The target is YukD, a protein of the WXG100 secretion system (Wss) from Clostridium.

Target sequence: MNIRVTLDISTYKKGIIDIEVNVDQIIDECLRIVDENLNLNLKLKEINYCKSKRENRIISNYGSFKENNIYTGDILEFI

Starting antibody Fv, with heavy (HC) and light (LC) chains each numbered sequentially: VH: QITLKESGPTLVKPTQTLTLTCTFSGFSLSTSSARASWIRQPPGKALEWLASIYSSDRKYYNPSLKSRLTVTKDTSKNQVVLTMTNMDPVDTATYYCARLTLAYFDYWGQGTLVTVSS VL: DIQMTQSPSSLSTSVGDRVTITCRASQDIFTFLAWYQQKPGKAPKLLIYDATKLQSGVASRFSGSGSGTDFTFTISSLQPEDVATYFCQQGLIYPLTFGQGTKLEIK

Predicted starting complex, target first:
Amino acid sequence: MNIRVTLDISTYKKGIIDIEVNVDQIIDECLRIVDENLNLNLKLKEINYCKSKRENRIISNYGSFKENNIYTGDILEFI
Amino acid sequence: QITLKESGPTLVKPTQTLTLTCTFSGFSLSTSSARASWIRQPPGKALEWLASIYSSDRKYYNPSLKSRLTVTKDTSKNQVVLTMTNMDPVDTATYYCARLTLAYFDYWGQGTLVTVSS
Amino acid sequence: DIQMTQSPSSLSTSVGDRVTITCRASQDIFTFLAWYQQKPGKAPKLLIYDATKLQSGVASRFSGSGSGTDFTFTISSLQPEDVATYFCQQGLIYPLTFGQGTKLEIK
């Protein structure tokens, strides 16, 4: 099942990016793919979690979207 | 029913290389969320995480042991393999494989005791 | 690296008693904490994940609470089959780390 979410990387001055992902994908791996494709030069080892703005809670980047109960329309703020 | 089983030698000599295999049943390592780990427990001591491998082939190693560890997978055999070089008597432990969900170990193999001695 | 410190190291109590075990993380791990039970000669079994969530098939007498750096594991009424070592594990960052364990016995 695919969902459409927003990656908010504005804390790292890299903008806000809408993506379509499969719910079984790992959030950290998705962030890596975005980093590589857009040449963002993120320090990925320092980015271990994000915040769901819809639910105001911390999300593990080492889990999948499904495992973290992330739905279409969520905004994930990387901090 | 998801099960994991460790296989490999139970006795190795100091300086030898240990190779352990974990075979998954009831769950496919080809699944995009599949993640497996190796954990050890010296007799009477705490658990120590060794390595994790993700479906993407992304690997994480315990920094204190990184130079001695290699984890690989063979999705066609539904197996994960740990290699640990230059074994020493202090490495005597029960070695477990486990499935990682989020960052927690929800299924464990029964473990295999590896004794390192002359 | 995040160090996990459990208290007490061992505990001896009676059937029917309430058991409390604590775990402290060396830094904020939010709710990324699991509790495991390990019976003698057996592999660990996941009981609690995300600090408070009961794993499927686990008895309701087991519970977890806390967030941040201080976490508590509780058995509401100790049963004979609960003789085991219990330990916590943080799941926020690599390396994943475990507490040293709490050995629970019945006196």

All structures and binding effects described here are predicted by a model, and none is an experimental result.

## Round 1: HC Y60F

Q: What does HC Y60F, in CDR-H2, do to the starting design?

A: It scores about the same, so the starting design stays as the parent sequence. HC Y60 hydrogen-bonds to target D28 and rests against target Y62. Phenylalanine keeps the ring contact but has no hydroxyl for the bond. Meanwhile HC R58 gains a salt bridge to target D28, which may compensate.

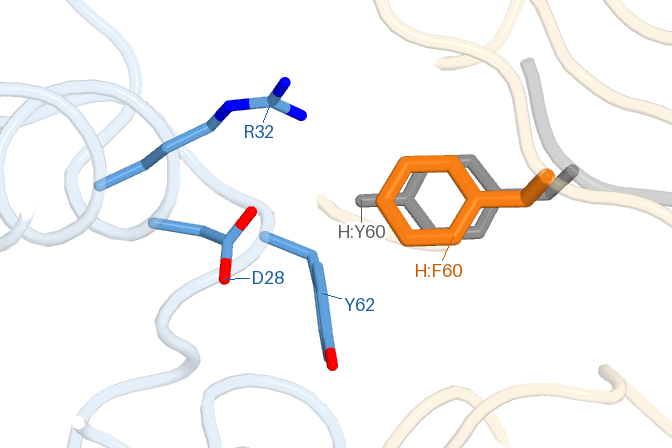
HC Y60F beside target D28, R32 and Y62, with the old side chain gray, the new one orange and target residues blue. Only one of the repeated predictions is pictured each time, with dashes for its possible hydrogen bonds; a bond that most other predictions lack is treated as absent in the text.

## Round 2: HC S33W/Y54V

Q: How does HC S33W/Y54V, spanning CDR-H1 and CDR-H2, fare?

A: It is a large predicted loss and is dropped. In the parent sequence, HC S33 touches target D24, and HC Y54 lies against target I26 and E29. The model cannot place the variant reliably. Tryptophan may crowd a small site and valine may lack the ring's reach, but the two effects cannot be separated.

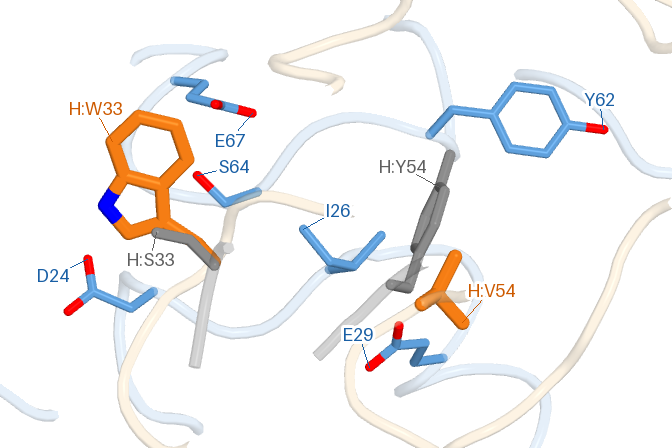
HC S33W/Y54V with target D24, I26, E29 and Y62.

## Round 3: HC R35I

Q: What happens with HC R35I alone, in CDR-H1?

A: The variant is less likely to bind, by the model, and is set aside. HC R35 forms a salt bridge with target E67, hydrogen-bonds to the backbone of target Y62 and leans on target I26. The new binding geometry is uncertain, but an isoleucine side chain can make neither polar link, which probably accounts for the loss.

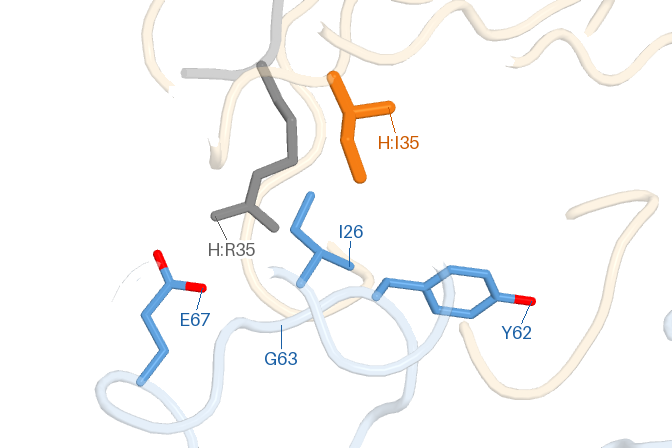
HC R35I with target I26, Y62, G63 and E67.

## Round 4: HC S32G/R35P

Q: Where does the CDR-H1 pair HC S32G/R35P leave the design?

A: It is far inferior by the score, and neither change is kept. HC S32 only grazes target D24, whereas HC R35 bonds to target Y62 and E67. No dependable complex emerges for the variant. Proline removes the arginine's chemistry, and both proline and glycine could also alter the local backbone shape.

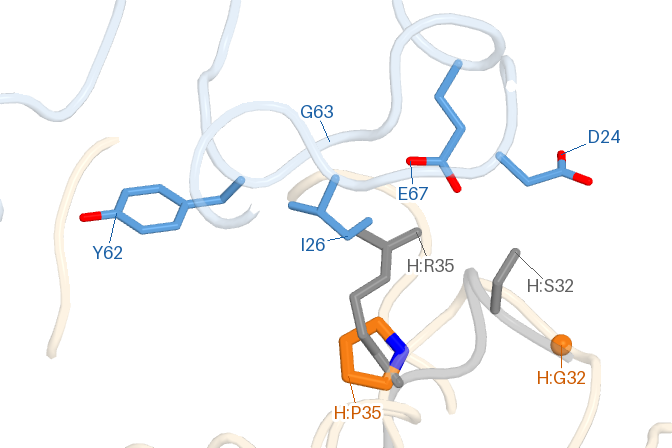
HC S32G/R35P laid onto the parent's pose, with target D24, I26, Y62 and E67.

## Round 5: HC S56K/LC F30I

Q: What comes of HC S56K/LC F30I, in CDR-H2 and CDR-L1?

A: The score is essentially level, and the parent sequence stands. HC S56 hydrogen-bonds to target E29, while lysine finds no lasting partner. LC I30 covers target Y49 and I58 as phenylalanine does, suggesting that an aliphatic side chain can also serve this hydrophobic patch.

Elsewhere, HC R58 trades its packing against target R32 for a salt bridge to target D28, and LC F32 reaches target Y49. HC Y60 loses contact with target Y62, and LC K53 comes near the like charge of target R57. These shifts may cancel out.

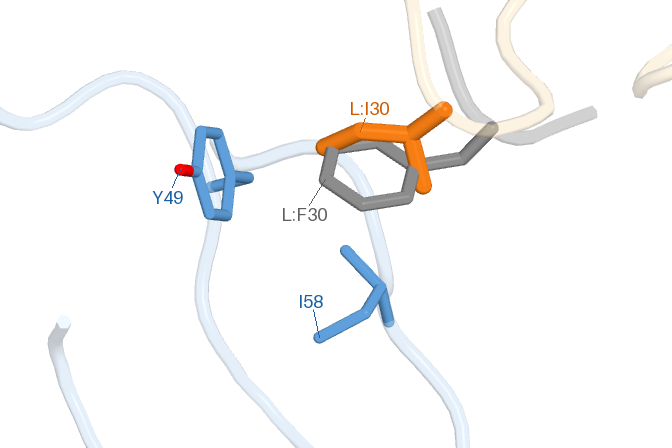
LC F30I with target Y49 and I58.

## Round 6: HC R35V/LC Y94E

Q: How does the model judge HC R35V/LC Y94E, in CDR-H1 and CDR-L3?

A: It predicts a large loss, so the pair is discarded. Valine cannot reproduce the bonds from HC R35 to target Y62 and E67, and glutamate puts a charge where the LC Y94 ring meets target Y62. Both could hurt, although the variant's placement is too uncertain to show how.

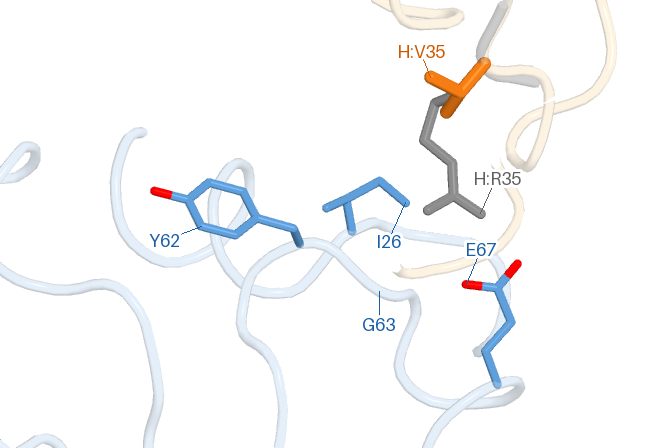
HC R35V laid onto the parent's pose, with target I26, Y62, G63 and E67.

## Round 7: HC R35Q/LC I93N

Q: What about two amide side chains, HC R35Q/LC I93N, in CDR-H1 and CDR-L3?

A: By the model, this variant is far less likely to bind, and it goes no further. It has no well-defined position on the target. Glutamine can donate hydrogen bonds but lacks the length and charge that arginine offers target E67. Asparagine replaces the nonpolar surface that LC I93 sets against target N48, which may add to the cost.

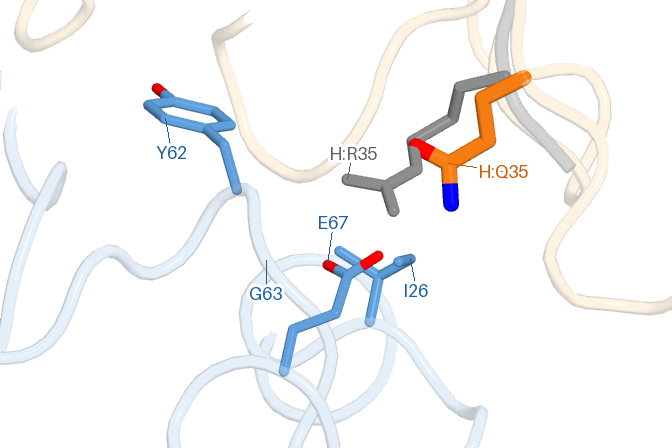
HC R35Q laid onto the parent's pose, with target I26, Y62, G63 and E67.

## Round 8: HC T101K

Q: What is the effect of HC T101K in CDR-H3?

A: It is neutral by the score and is not carried forward. Threonine and lysine both sit against target E67. Lysine might be expected to pair with that acid, but no salt bridge appears, so a nearby opposite charge does not guarantee a gain.

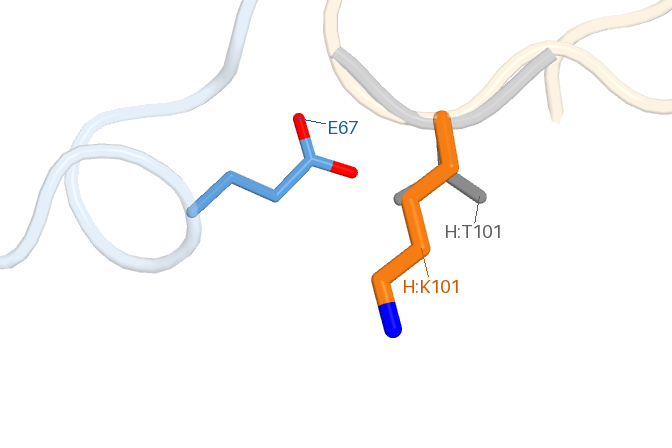
HC T101K with target E67.

## Round 9: HC R58Y/Y60A

Q: How does the CDR-H2 pair HC R58Y/Y60A compare with the parent sequence?

A: It is far inferior by the score and is rejected. HC R58 lies against target R32 despite their shared positive charge, and HC Y60 engages target D28 and Y62. The pair removes the like charge but also strips the ring and hydroxyl from HC position 60. Without a trustworthy structure of the variant, this round cannot assign the loss to either change.

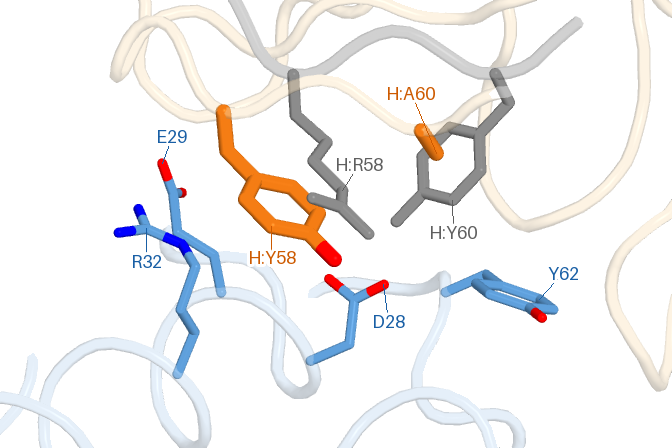
HC R58Y/Y60A with target D28, E29, R32 and Y62.

## Round 10: HC S56G

Q: What follows from removing a CDR-H2 side chain with HC S56G?

A: The prediction hardly moves, and the parent sequence is retained. The serine's hydrogen bond to target E29 gives way to a glancing contact, while HC R58 picks up a salt bridge to target D28. The hydrogen bond therefore seems dispensable, or at least easily offset.

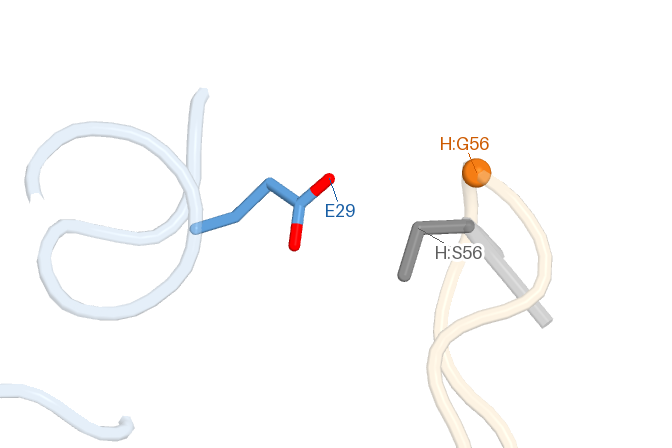
HC S56G with target E29.

## Round 11: HC S33N/R35Y

Q: How does HC S33N/R35Y, in CDR-H1, turn out?

A: The result is a large predicted loss, and both changes are dropped. The model settles on no clear arrangement of the complex. Asparagine enlarges the residue next to target D24, and tyrosine cannot form the arginine's salt bridge with target E67. Every replacement of HC R35 so far accompanies a loss, though only HC R35I tests the position alone.

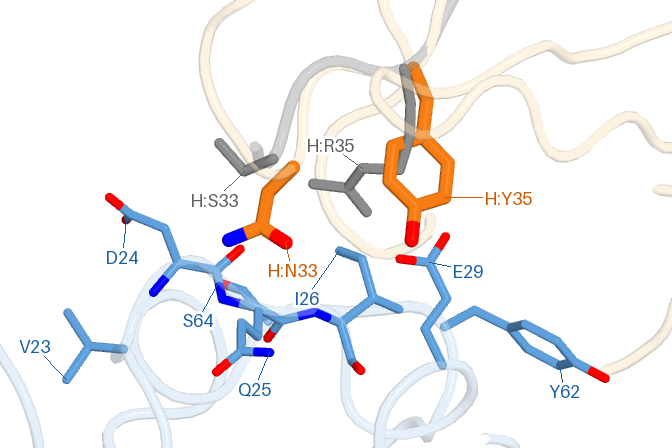
HC S33N/R35Y laid onto the parent's pose, with target D24, I26, E29 and Y62.

## Round 12: HC Y54K/L102Q

Q: What does HC Y54K/L102Q, in CDR-H2 and CDR-H3, produce?

A: The variant is inferior by the score and is not adopted. In the parent sequence, HC Y54 covers target I26 and E29, while HC L102 touches target E67 and bonds to it through its own backbone. The new contacts cannot be read reliably. Exchanging two packing side chains for flexible polar ones plausibly loosens the fit.

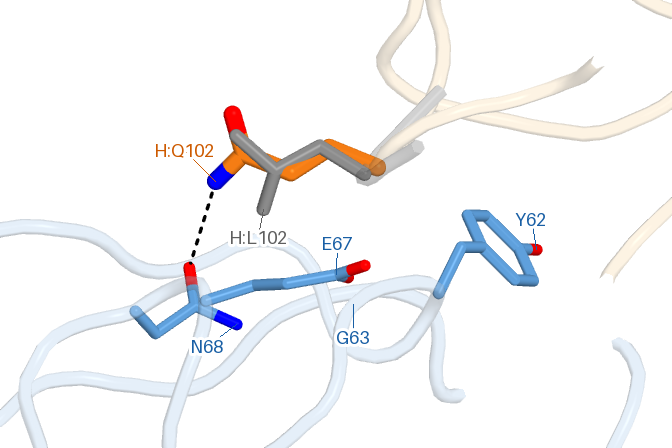
HC L102Q with target Y62, G63, E67 and N68.

## Round 13: HC Y54I/LC F32A

Q: What is the verdict on HC Y54I/LC F32A, in CDR-H2 and CDR-L1?

A: Binding is far less likely, by the model, so the parent sequence stays. Two rings disappear: HC Y54 from target I26 and E29, and LC F32 from target I58, I59 and S60. Reduced packing on both chains is a reasonable explanation, although the variant yields no credible bound structure to confirm it.

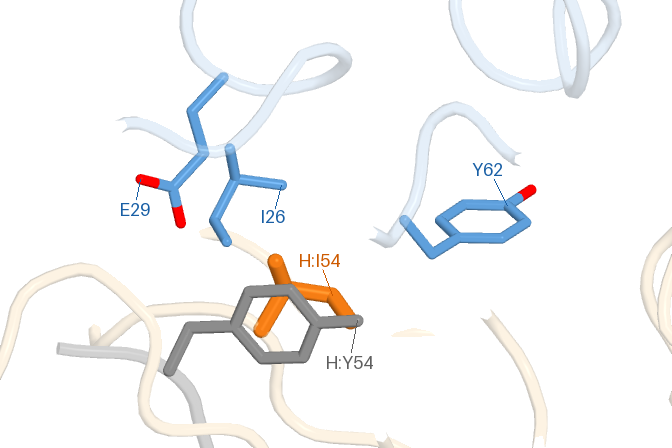
HC Y54I with target I26, E29 and Y62.

## Round 14: HC R58Y/L102P

Q: How does HC R58Y/L102P, in CDR-H2 and CDR-H3, fare?

A: It is a predicted gain and becomes the parent sequence. HC Y58 keeps the contact with target R32 without bringing two positive charges together. HC P102 gives up the leucine's packing and backbone hydrogen bond with target E67 and settles against target G63. Contact with target D24 passes from HC S33 to HC S32, and HC R35 no longer touches target I26.

Relief of repulsion and a stiffer CDR-H3 are both plausible causes, and neither is isolated. Because HC R58Y is tolerated here, HC Y60A looks the likelier source of the loss in round 9.

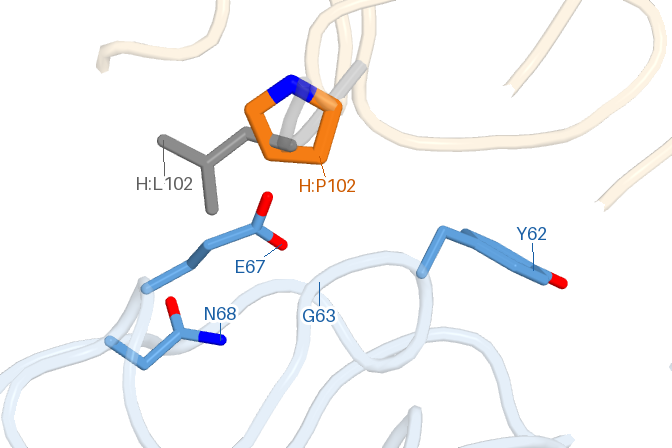
HC L102P with target Y62, G63, E67 and N68.

## Round 15: LC Y94L

Q: What does LC Y94L, in CDR-L3, do to this new parent sequence?

A: The variant is superior by the score, and the change is carried forward. Leucine preserves the tyrosine's contact with target Y62, and its backbone now hydrogen-bonds to target N48. HC Y54 also gains a hydrogen bond to the backbone of target Y62. The smaller hydrophobic side chain may let the loops seat more closely.

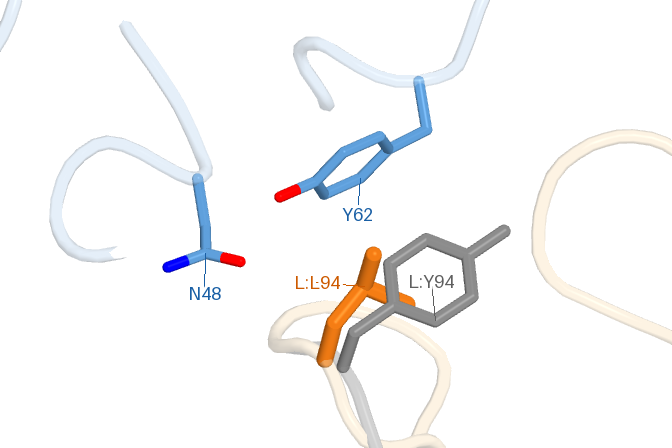
LC Y94L with target N48 and Y62.

## Round 16: HC S56Y

Q: What happens when HC S56Y adds a ring to CDR-H2?

A: A large predicted loss follows, so serine stays. The hydrogen bond to target E29 disappears, and the tyrosine lies against target D24 instead. Farther away, HC P102 leaves target G63 and LC L94 loses its bond to target N48. Earlier glycine and lysine variants give up the serine's bond at no net cost, so the likelier problem is a rigid, bulky ring shifting the whole fit.

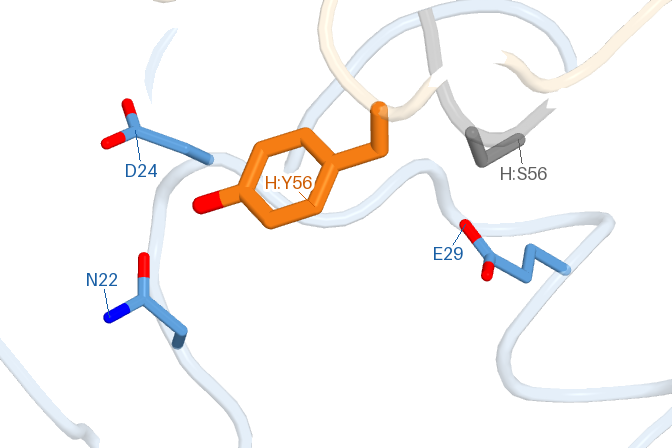
HC S56Y with target N22, D24 and E29.

## Round 17: HC S55Y/LC I93V

Q: What comes of HC S55Y/LC I93V, in CDR-H2 and CDR-L3?

A: This variant is more likely to bind, by the model, and takes over as the parent sequence. HC S55 has no consistent target contact, whereas tyrosine reaches target I26 and hydrogen-bonds to the backbone of target D24. LC V93 meets target N48 just as isoleucine does. In addition, HC Y58 gains a hydrogen bond to target R32, and HC P102 touches target E67. The contacts point toward the new tyrosine, but neither change is tested alone.

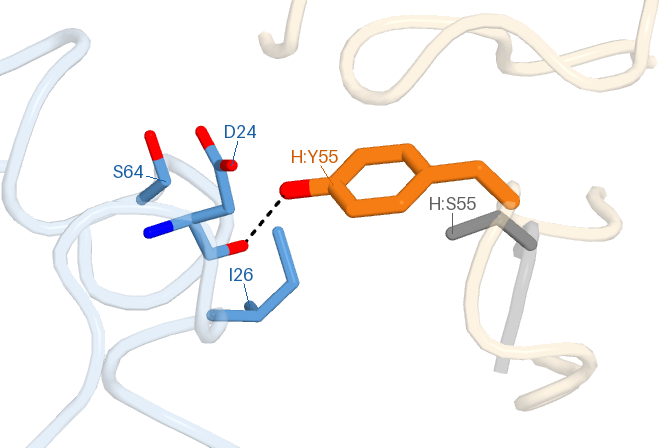
HC S55Y with target D24, I26 and S64.

## Round 18: HC Y55S/Y60A

Q: Where does the CDR-H2 pair HC Y55S/Y60A leave the design?

A: It is far inferior by the score and is not kept. The pair removes the ring that HC Y55 presents to target D24 and I26, and the one that HC Y60 presents to target D28 and Y62. The model can no longer position the antibody with confidence. As in round 9, HC Y60A accompanies a large loss, but its share is unknown.

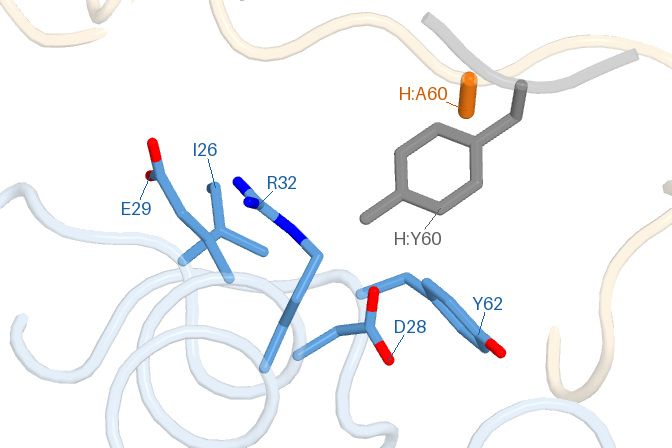
HC Y60A with target I26, D28, E29, R32 and Y62.

## The resulting design

Q: Which design ranks highest overall?

A: The round 17 design does, and it is far superior to the start by the score. It carries HC S55Y/R58Y/L102P and LC I93V/Y94L, and its interface is predicted with confidence.

Final sequence: VH: QITLKESGPTLVKPTQTLTLTCTFSGFSLSTSSARASWIRQPPGKALEWLASIYYSDYKYYNPSLKSRLTVTKDTSKNQVVLTMTNMDPVDTATYYCARLTPAYFDYWGQGTLVTVSS VL: DIQMTQSPSSLSTSVGDRVTITCRASQDIFTFLAWYQQKPGKAPKLLIYDATKLQSGVASRFSGSGSGTDFTFTISSLQPEDVATYFCQQGLVLPLTFGQGTKLEIK

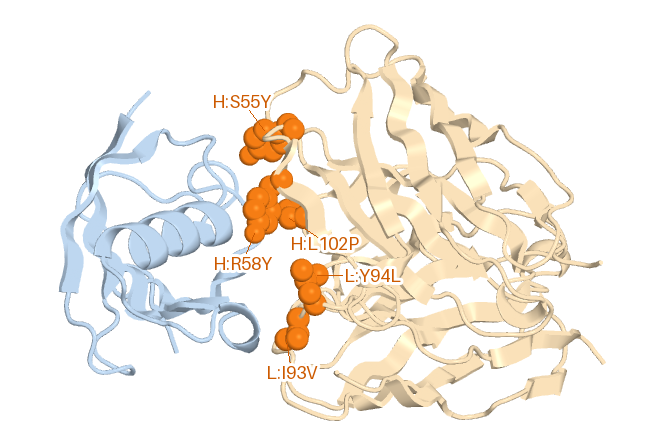
The whole final complex, with the target pale blue, the binder pale orange and side chains that differ from the start as orange spheres.

## What the target wants

Q: What do the predictions favor in a binder to this site?

A: They favor arginine at HC 35, linking target E67 and the backbone of target Y62, together with a cluster of CDR-H2 tyrosines. HC Y54 covers target I26 and Y62, HC Y55 reaches target D24 and I26, HC Y58 meets target E29 and R32, and HC Y60 engages target D28 and Y62. Tyrosine probably suits this mixed surface because it can both pack and hydrogen-bond, although phenylalanine scores about as well at HC 60.

Around these, the predictions favor compact residues: serine at HC 32 beside target D24, a small side chain at HC 56 beside target E29, and proline at HC 102, tested only alongside HC R58Y, against target G63 and E67. On the light chain they favor hydrophobic side chains. LC F30, F32 and L92 cover the target strand residues Y49, I58 and S60, while LC V93 and L94 meet target N48 and Y62, with leucine preferred to tyrosine at LC 94.

The clearest things to avoid, by the model, are replacing HC R35 and putting a bulky ring at HC 56. Paired changes also argue, less directly, against removing the rings at HC 54, HC 55, HC 60 or LC 32, enlarging HC S33, placing an acid at LC 94, or leaving a positive charge at HC 58 facing target R32.